Replacements in a Minibinder Against TraF from Gemella

The target is the conjugal transfer protein TraF from Gemella, possibly only one domain of it.

Target sequence: MSFFDYIKDFPLITSEQAEEKINKKEELVLFVGKATCSFCLIFAPKLYSVAKKEGITVHFVNSEDFSDSTLSAFRTKYKIKTVPGLLVARNGETKVVCDSSLSEEDITNFIK

Starting minibinder: ETALERLFRAALRGMRAKLEQGQNVEKPFEIAVTRLYQGYRRAGRLERWFRFMLRIRREYPLFARLFDSQ

The predicted pose of the binder on its target:
């Protein structure tokens, strides 16, 4: 399966839309990544598997969308230093991990 | 191959000479990627954009750092 096959079911949003969800205290599970990064190619299948097993909606921000003018500021603010980035927001609080080597169990524990 | 893809390949070929001469091509690369992305997004063909980006990365290893950047 290709990268698109894994992320096509993830609602594609901009960084502005992601921050709006956080500010409204919505729950958010966010993948920040891109098709051409090899670490994202390793991570996306695992995240997809977890999302399907746990019934979790994962949103996607495409870091290769250079027209997303707030993306750099968003990544700095939420400390998304590298891709793949996984951000979880609940009640306006966020946690982030940038580690493609996480197992599916690690990803599940991070999201829950 | 689409006209958008042919234009992107032409842009990479032009940047290739500059990159081999040690020039920074980050901005023109981002512009080229943006034009391709916007074209496919407007056409409702993002699946093709994602598949093409994976393919073109493999065809142009000289640009690997730009494609694979985190």
């Amino acid at each position: 399966m290709s990268f698109f096959d894994y992320i096509k079911d993830f609602p594609l949003i901009t960084s502005e839309q992601a921050e709006e969800k956080i500010n409204k205290k919505e729950e958010l599970v966010l993948f920040v990544g891109k098709a051409t990064c090899s670490f994202c190619l390793i991570f996306a299948p695992k995240l997809y598997s977890v999302a399907k097993k746990e019934g979790i909606t994962v949103h996607f921000v495409n870091s290769e969308d250079f027209s997303d003018s707030t993306l750099s500021a968003f990544r700095t603010k939420y400390k998304i230093k590298t891709v793949p980035g996984l951000l979880v927001a609940r009640n306006g609080e966020t946690k982030v991990v940038c580690d493609s080597s996480l197992s599916e169990e690690d990803i599940t524990n991070f999201i829950k | 191959e689409t006209a958008l893809e042919r234009l992107f390949r032409a842009a990479l070929r032009g940047m290739r000479a500059k990159l081999e001469q040690g020039q920074n091509v980050e901005k023109p690369f981002e512009i080229a990627v943006t034009r391709l992305y916007q074209g496919y997004r407007r056409a409702g063909r993002l699946e093709r954009w994602f598949r093409f980006m994976l393919r073109i990365r493999r065809e142009y290893p000289l640009f690997a750092r730009l494609f694979d950047s985190q």

The structures and the binding outcomes below are all computed, not measured, so experiments could disagree with them.

1. The first variant is E30->R, on the binder's helix 2. Following this replacement, the binder is predicted to bind the target much less tightly than the starting design. E30 rests against the target's F66. With arginine there, the model no longer settles on a trustworthy placement, so the new contacts cannot be read. The swap reverses the charge and adds length, but the contacts do not show which of these matters. E30 stays.

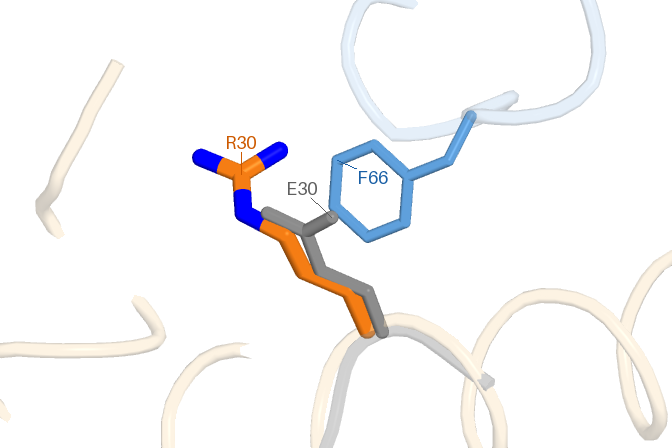
Close-up of E30->R, with the old side chain in gray, the new one in orange and the target's F66 in blue. These views use one predicted model apiece and draw its polar contacts as dashes; the text follows the consensus of the predictions, so the two can differ.

2. The next variant is T34->D, also on helix 2. With it in place, predicted binding to the target is far weaker than for the best design so far, which is still the start. T34 sits near the target's F66 without pressing firmly on it. Aspartate brings a negative charge to a site close to the target's own D65, and repulsion between them may contribute. No reliable pose emerges, and T34 is kept.

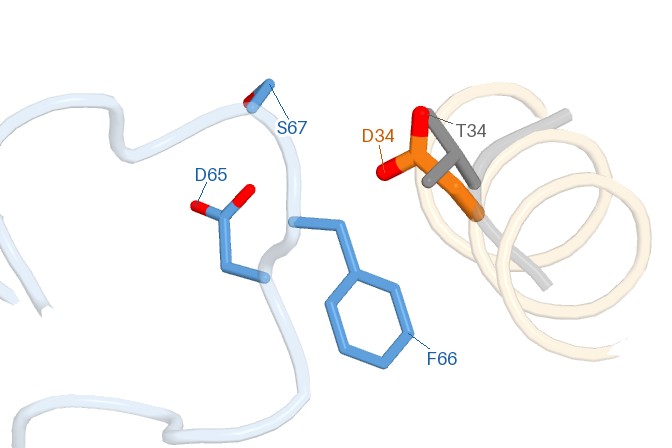
Close-up of T34->D, with the target's D65, F66 and S67.

3. This variant is D68->E, on helix 4. Our model estimated that it boosted binding by a large margin. D68 only skims the target's K34, T36, C37 and S38. Glutamate carries the same charge on a longer side chain, and it hydrogen-bonds to both the backbone and the side chain of S38. The binder's R57 also gains a hydrogen bond to S38. The extra length probably lets the acid reach a partner that aspartate misses. E68 is carried forward.

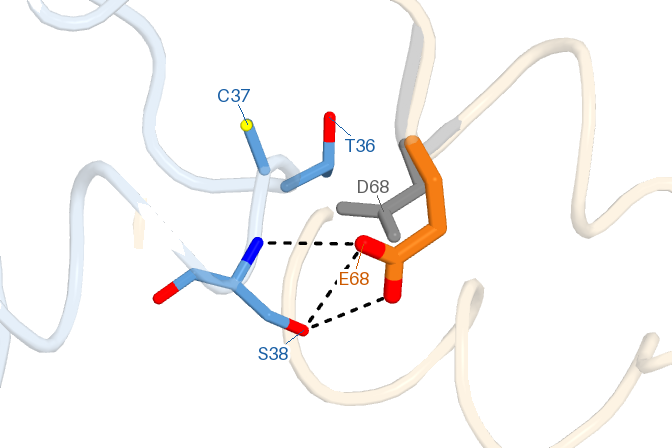
Close-up of D68->E, with the target's T36, C37 and S38.

4. Here the variant is Q38->Y, on helix 2. According to the prediction, it makes the binder much worse at holding the target. In the best design so far, Q38 lies beside the target's S67 with little direct contact. Tyrosine is much bulkier, and it may crowd a place that suits a slimmer polar side chain. The predicted complex loses its definition, so this remains an inference. Q38 is retained.

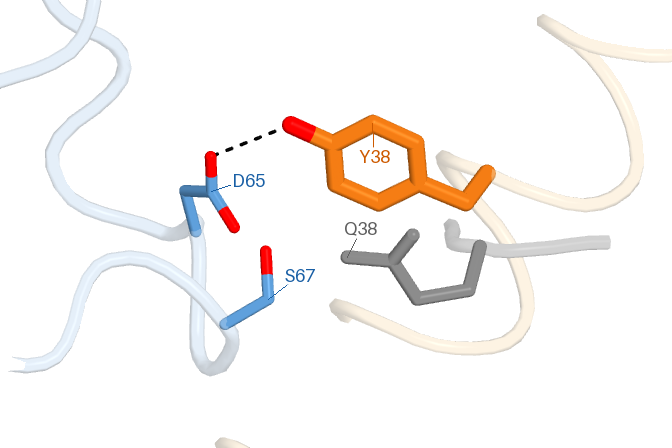
Close-up of Q38->Y, with the target's D65 and S67.

5. The variant is L46->F, on helix 3. Computed for this replacement: much weaker binding to the target. L46 lies at the fringe of the interface, lightly touching the target's F4 and L12. Both leucine and phenylalanine are hydrophobic, so polarity is not the issue; the larger, rigid ring may simply fit poorly. The model gives no dependable arrangement to confirm this. L46 stays.

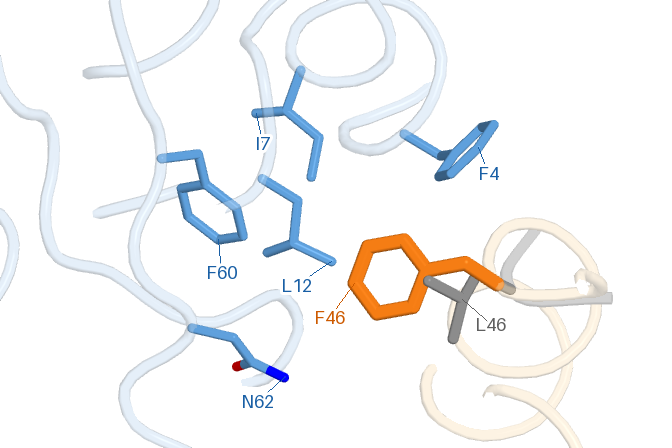
Close-up of L46->F, with the target's F4, I7, L12, F60 and N62.

6. This variant is R57->Q, on helix 3. Following it, the binder is predicted to bind the target much less tightly. R57 lies against the target's T36, hydrogen-bonds to that residue's backbone and also hydrogen-bonds to S38. Glutamine is still polar, but it is shorter and uncharged, and it may not span the same ground. The binding pose becomes uncertain, and the best design so far keeps R57.

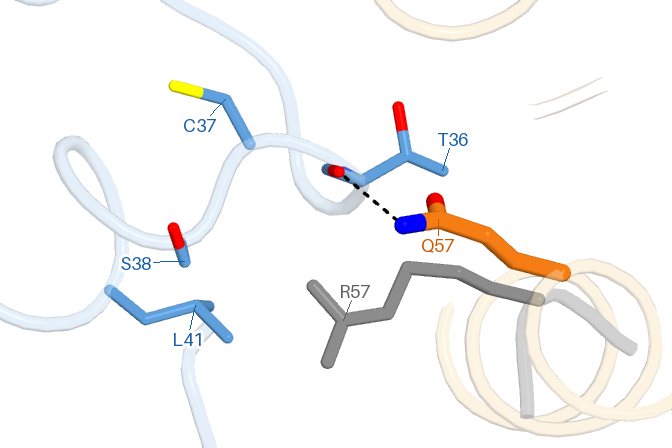
Close-up of R57->Q, with the target's T36, C37, S38 and L41.

7. The variant is Y37->K, on helix 2. With it in place, predicted binding is far weaker than for the best design so far. Y37 lies against the target's D65. Lysine could in principle attract that acid, yet the prediction does not reward the opposite charge. The likelier loss is tyrosine's broad contact surface, although the variant has no well-supported pose to examine. Y37 is kept.

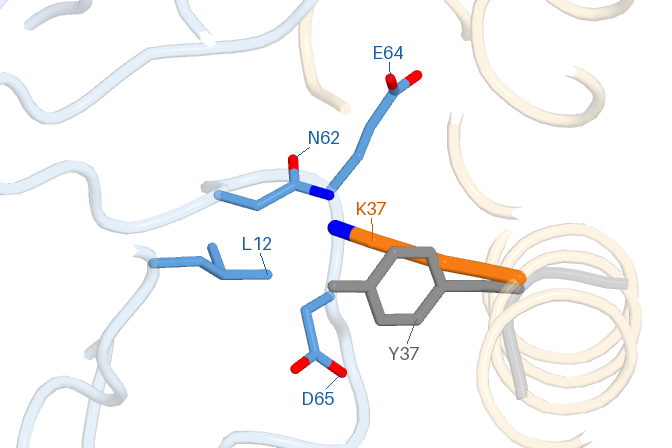
Close-up of Y37->K, the variant laid onto the earlier design's pose, with the target's L12, N62, E64 and D65.

8. Helix 2 is again the site, with E30->D. Our model estimated that this replacement diminished binding, a plain loss. Aspartate keeps the negative charge on a shorter side chain and still rests against the target's F66. Nearby, the binder's T34 even gains packing on F66 and S67 and a hydrogen bond to the backbone of F66. The listed contacts therefore do not explain the decline. E30 remains.

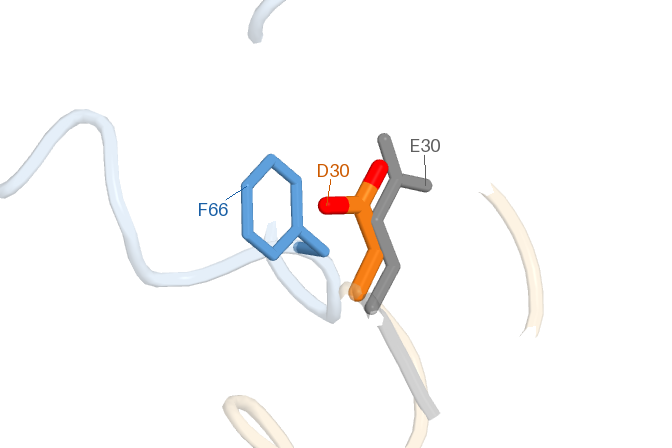
Close-up of E30->D, with the target's F66.

9. The variant is W49->F, on helix 3. According to the prediction, it makes the binder much worse at holding the target. W49 packs on the target's N62 and E64, while phenylalanine only grazes them. Elsewhere, F50 no longer packs on A35, and R57 loses its hydrogen bond to S38; E47 also moves away from the like-charged D5. Phenylalanine is aromatic too, so the smaller size of its ring is the probable weakness. W49 stays.

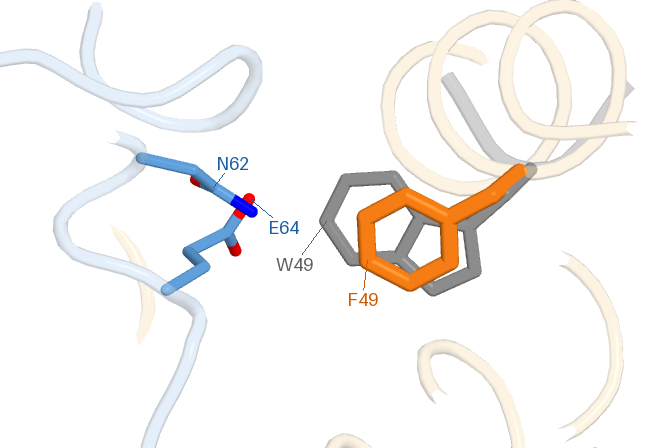
Close-up of W49->F, with the target's N62 and E64.

10. The variant is M53->S, on helix 3. Computed for this replacement: much weaker binding to the target. M53 packs on the target's T36; serine leaves only light contact with T36 and A35. The binder's W49 also loses its packing on E64, and R57 its hydrogen bond to S38. New contacts from T34 to F66 and S67 do not make up for this. Serine is small and polar, so it probably fills the site too poorly. M53 is retained.

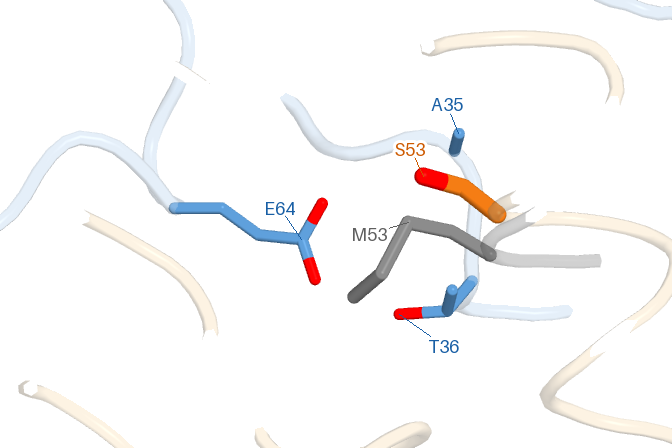
Close-up of M53->S, with the target's A35, T36 and E64.

11. The variant is S69->G, in the loop after helix 4. Following it, the binder is predicted to bind the target much less tightly. S69 hydrogen-bonds to the target's K34 through both its backbone and its side chain. Glycine has no side chain to offer, and its flexibility may make the backbone contact harder to hold. The model cannot place this variant convincingly, so the cause stays open. S69 is kept.

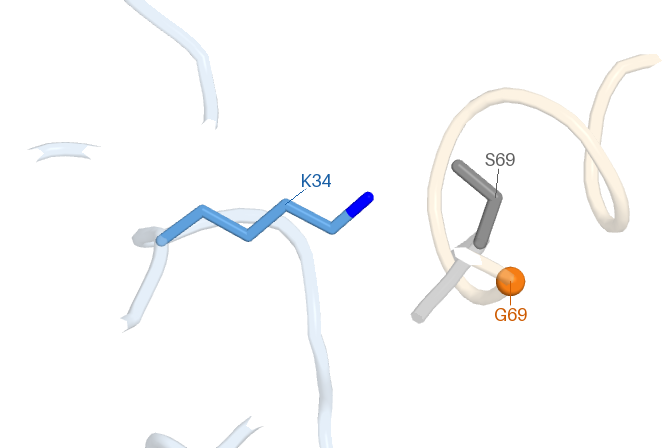
Close-up of S69->G, with the target's K34.

12. The variant is E68->K, on helix 4. With it in place, predicted binding is far weaker than for the best design so far. E68 hydrogen-bonds to the backbone and side chain of the target's S38. Lysine reverses the charge in a neighborhood that includes the target's K34, so repulsion between like charges is a reasonable suspicion. No pose is firm enough to test it. E68 remains.

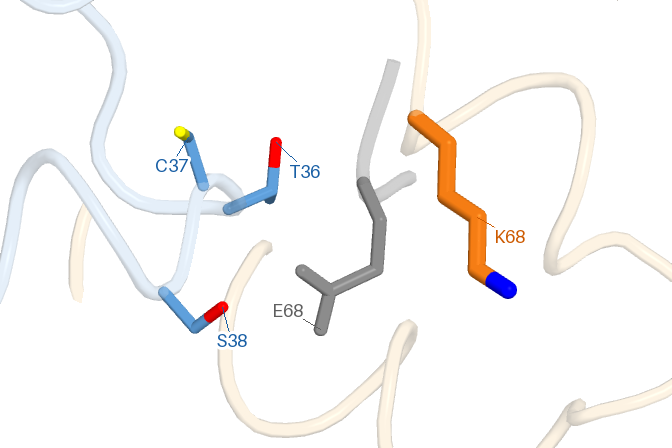
Close-up of E68->K, with the target's T36, C37 and S38.

13. The variant is Y37->H, on helix 2. Our model estimated that it diminished binding severely. Y37 packs on the target's D65. Histidine keeps an aromatic ring but is smaller, and it may not cover the same surface. An aromatic ring alone therefore does not seem to be enough here, though the variant's own contacts are too uncertain to interpret. Y37 stays.

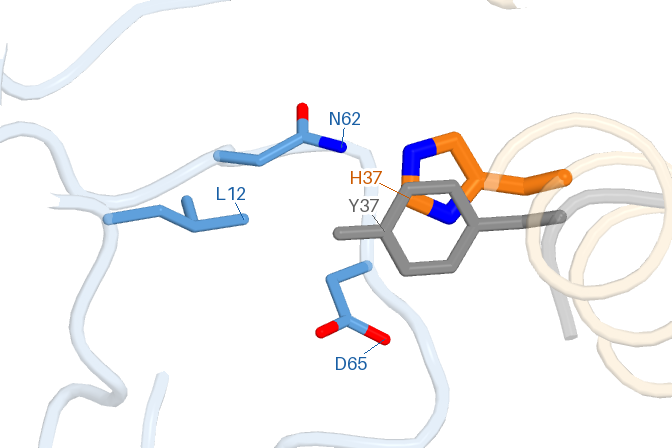
Close-up of Y37->H, with the target's L12, N62 and D65.

14. The variant is F50->I, on helix 3. According to the prediction, it makes the binder much worse at holding the target. F50 sits in a largely hydrophobic patch of the target, against F3, F4, I7, A35 and F60. Isoleucine is also hydrophobic, but it lacks the flat ring that may suit these aromatic neighbors. The complex is no longer confidently modelled. F50 is kept.

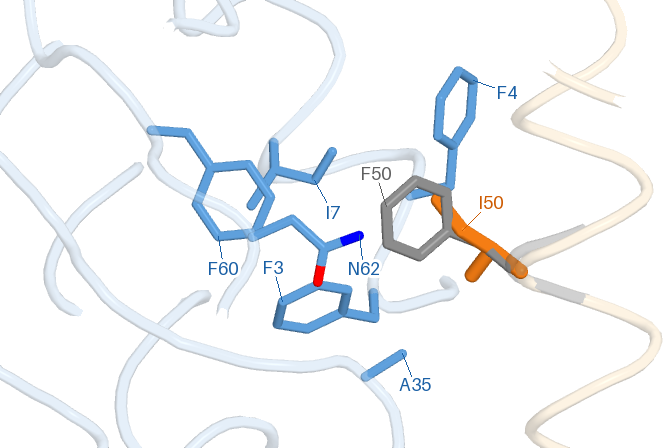
Close-up of F50->I, the variant laid onto the earlier design's pose, with the target's F3, F4, I7, A35, F60 and N62.

15. The variant is L54->E, on helix 3. Computed for this replacement: tighter binding to the target, a plain gain. L54 packs on the target's A35 and L41. Glutamate keeps the contact with L41, adds packing on S2 and F3, and hydrogen-bonds to the backbone of F3. The binder's R51 now packs on F4, and E47 is no longer close to the like-charged D5. Against this, F50 loses its contact with A35, and R57 its hydrogen bond to the backbone of T36. The new polar contact with F3 probably helps. E54 is carried forward together with E68.

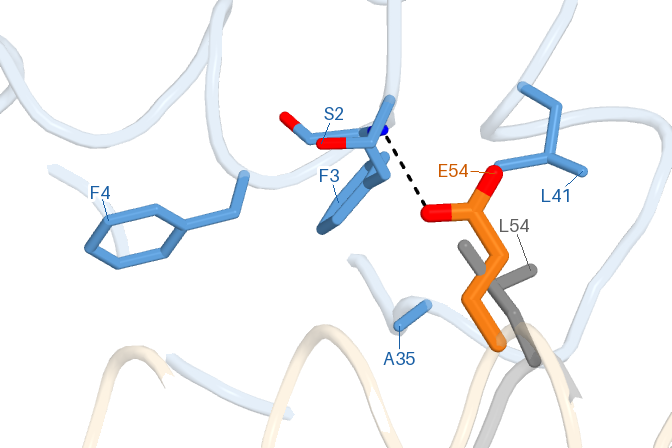
Close-up of L54->E, with the target's S2, F3, F4, A35 and L41.

16. The variant is S69->R, in the loop after helix 4. Following it, the binder is predicted to bind the target more tightly, again a plain gain. The backbone hydrogen bond to the target's K34 persists, while the one from the serine side chain disappears. Arginine shows no new contact of its own, so the contacts do not explain the improvement. They do suggest that the serine side chain is dispensable. R69 joins E68 and E54 in the best design so far.

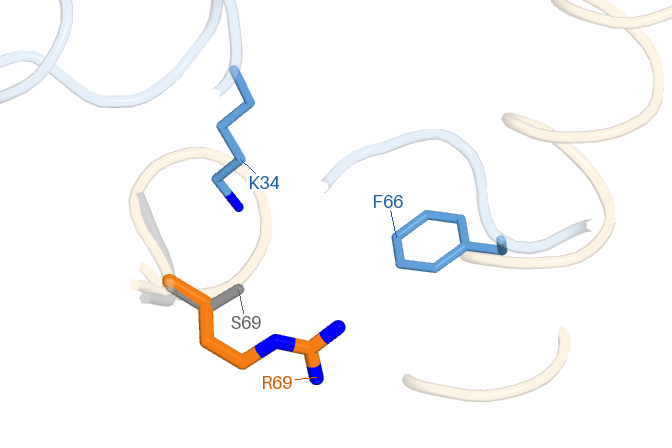
Close-up of S69->R, with the target's K34 and F66.

17. The variant is F50->M, on helix 3. With it in place, predicted binding is far weaker than for the best design so far. F50 now packs on the target's F3, F4, I7, F60 and N62. Methionine is hydrophobic and long, but flexible and not aromatic, so the missing ring is again the likeliest fault. The model offers no secure pose for the variant. F50 stays.

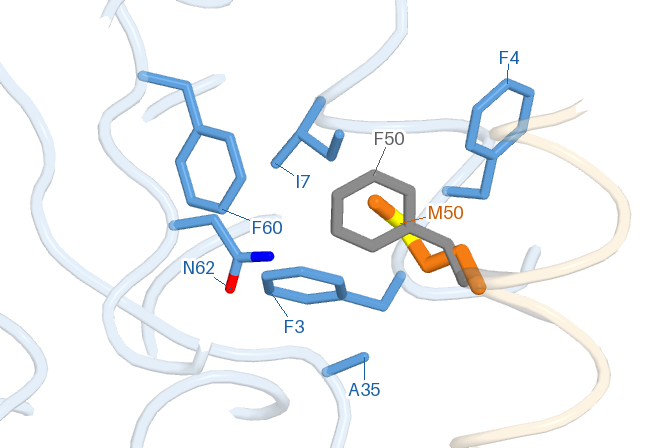
Close-up of F50->M, with the target's F3, F4, I7, A35, F60 and N62.

18. The variant is E30->R, now tried alongside E54, E68 and R69. Our model estimated that it diminished binding, a plain loss. This time the pose holds, and arginine still packs on the target's F66, as glutamate does. The binder's E54 loses its packing on L41, but nothing recorded links that change directly to residue 30. The cause remains unclear, and E30 is kept.

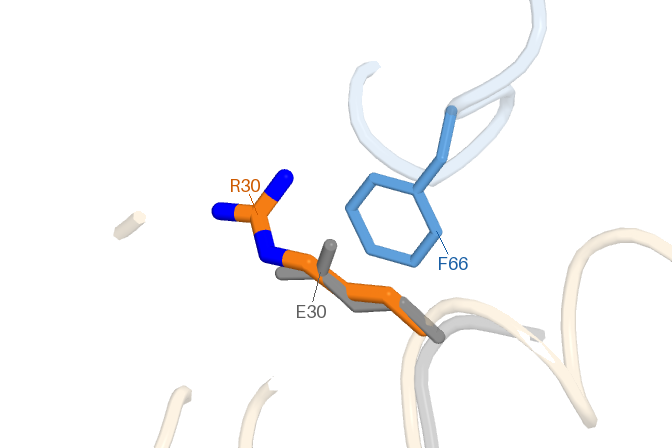
Close-up of E30->R, with the target's F66.

The overall best design carries D68->E/L54->E/S69->R, and its predicted binding is far stronger than that of the start.

Final minibinder: ETALERLFRAALRGMRAKLEQGQNVEKPFEIAVTRLYQGYRRAGRLERWFRFMERIRREYPLFARLFERQ

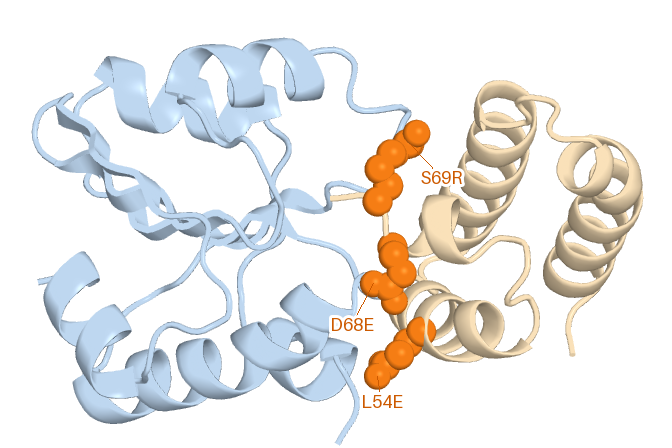
The whole final complex, with the target in pale blue, the binder in pale orange and the side chains that differ from the start as orange spheres.

What this target wants from a binder

The predictions favor a binder whose helix 3 presents a large aromatic side chain at each of two positions. F50 fills the hydrophobic patch formed by the target's F3, F4, I7 and F60, where neither isoleucine nor methionine substitutes. W49 covers N62 and E64, where phenylalanine falls short. Beside them, M53 supplies bulk against T36 that serine lacks, and R57 should not be cut back to glutamine. At position 54, an acid that can reach the backbone of F3 is favored over leucine.

On helix 4, position 68 favors glutamate: aspartate is too short to engage S38 well, and lysine is strongly disfavored. At position 69, arginine is favored over serine and glycine is to be avoided, though the reason for arginine's advantage is unknown. The neighboring F67 and Q70 also hydrogen-bond to the target, but no replacement tests them.

On helix 2, keep tyrosine at position 37, facing D65; neither a positive charge nor a smaller ring replaces it. Keep glutamate at position 30, since aspartate and arginine are both predicted to weaken binding, for reasons the contacts leave open. Near F66 and S67, avoid an added acid at position 34 and a bulky ring at position 38. The same caution applies to a larger ring at position 46 on helix 3. Each of these last three cautions rests on a single replacement, so other side chains there remain open.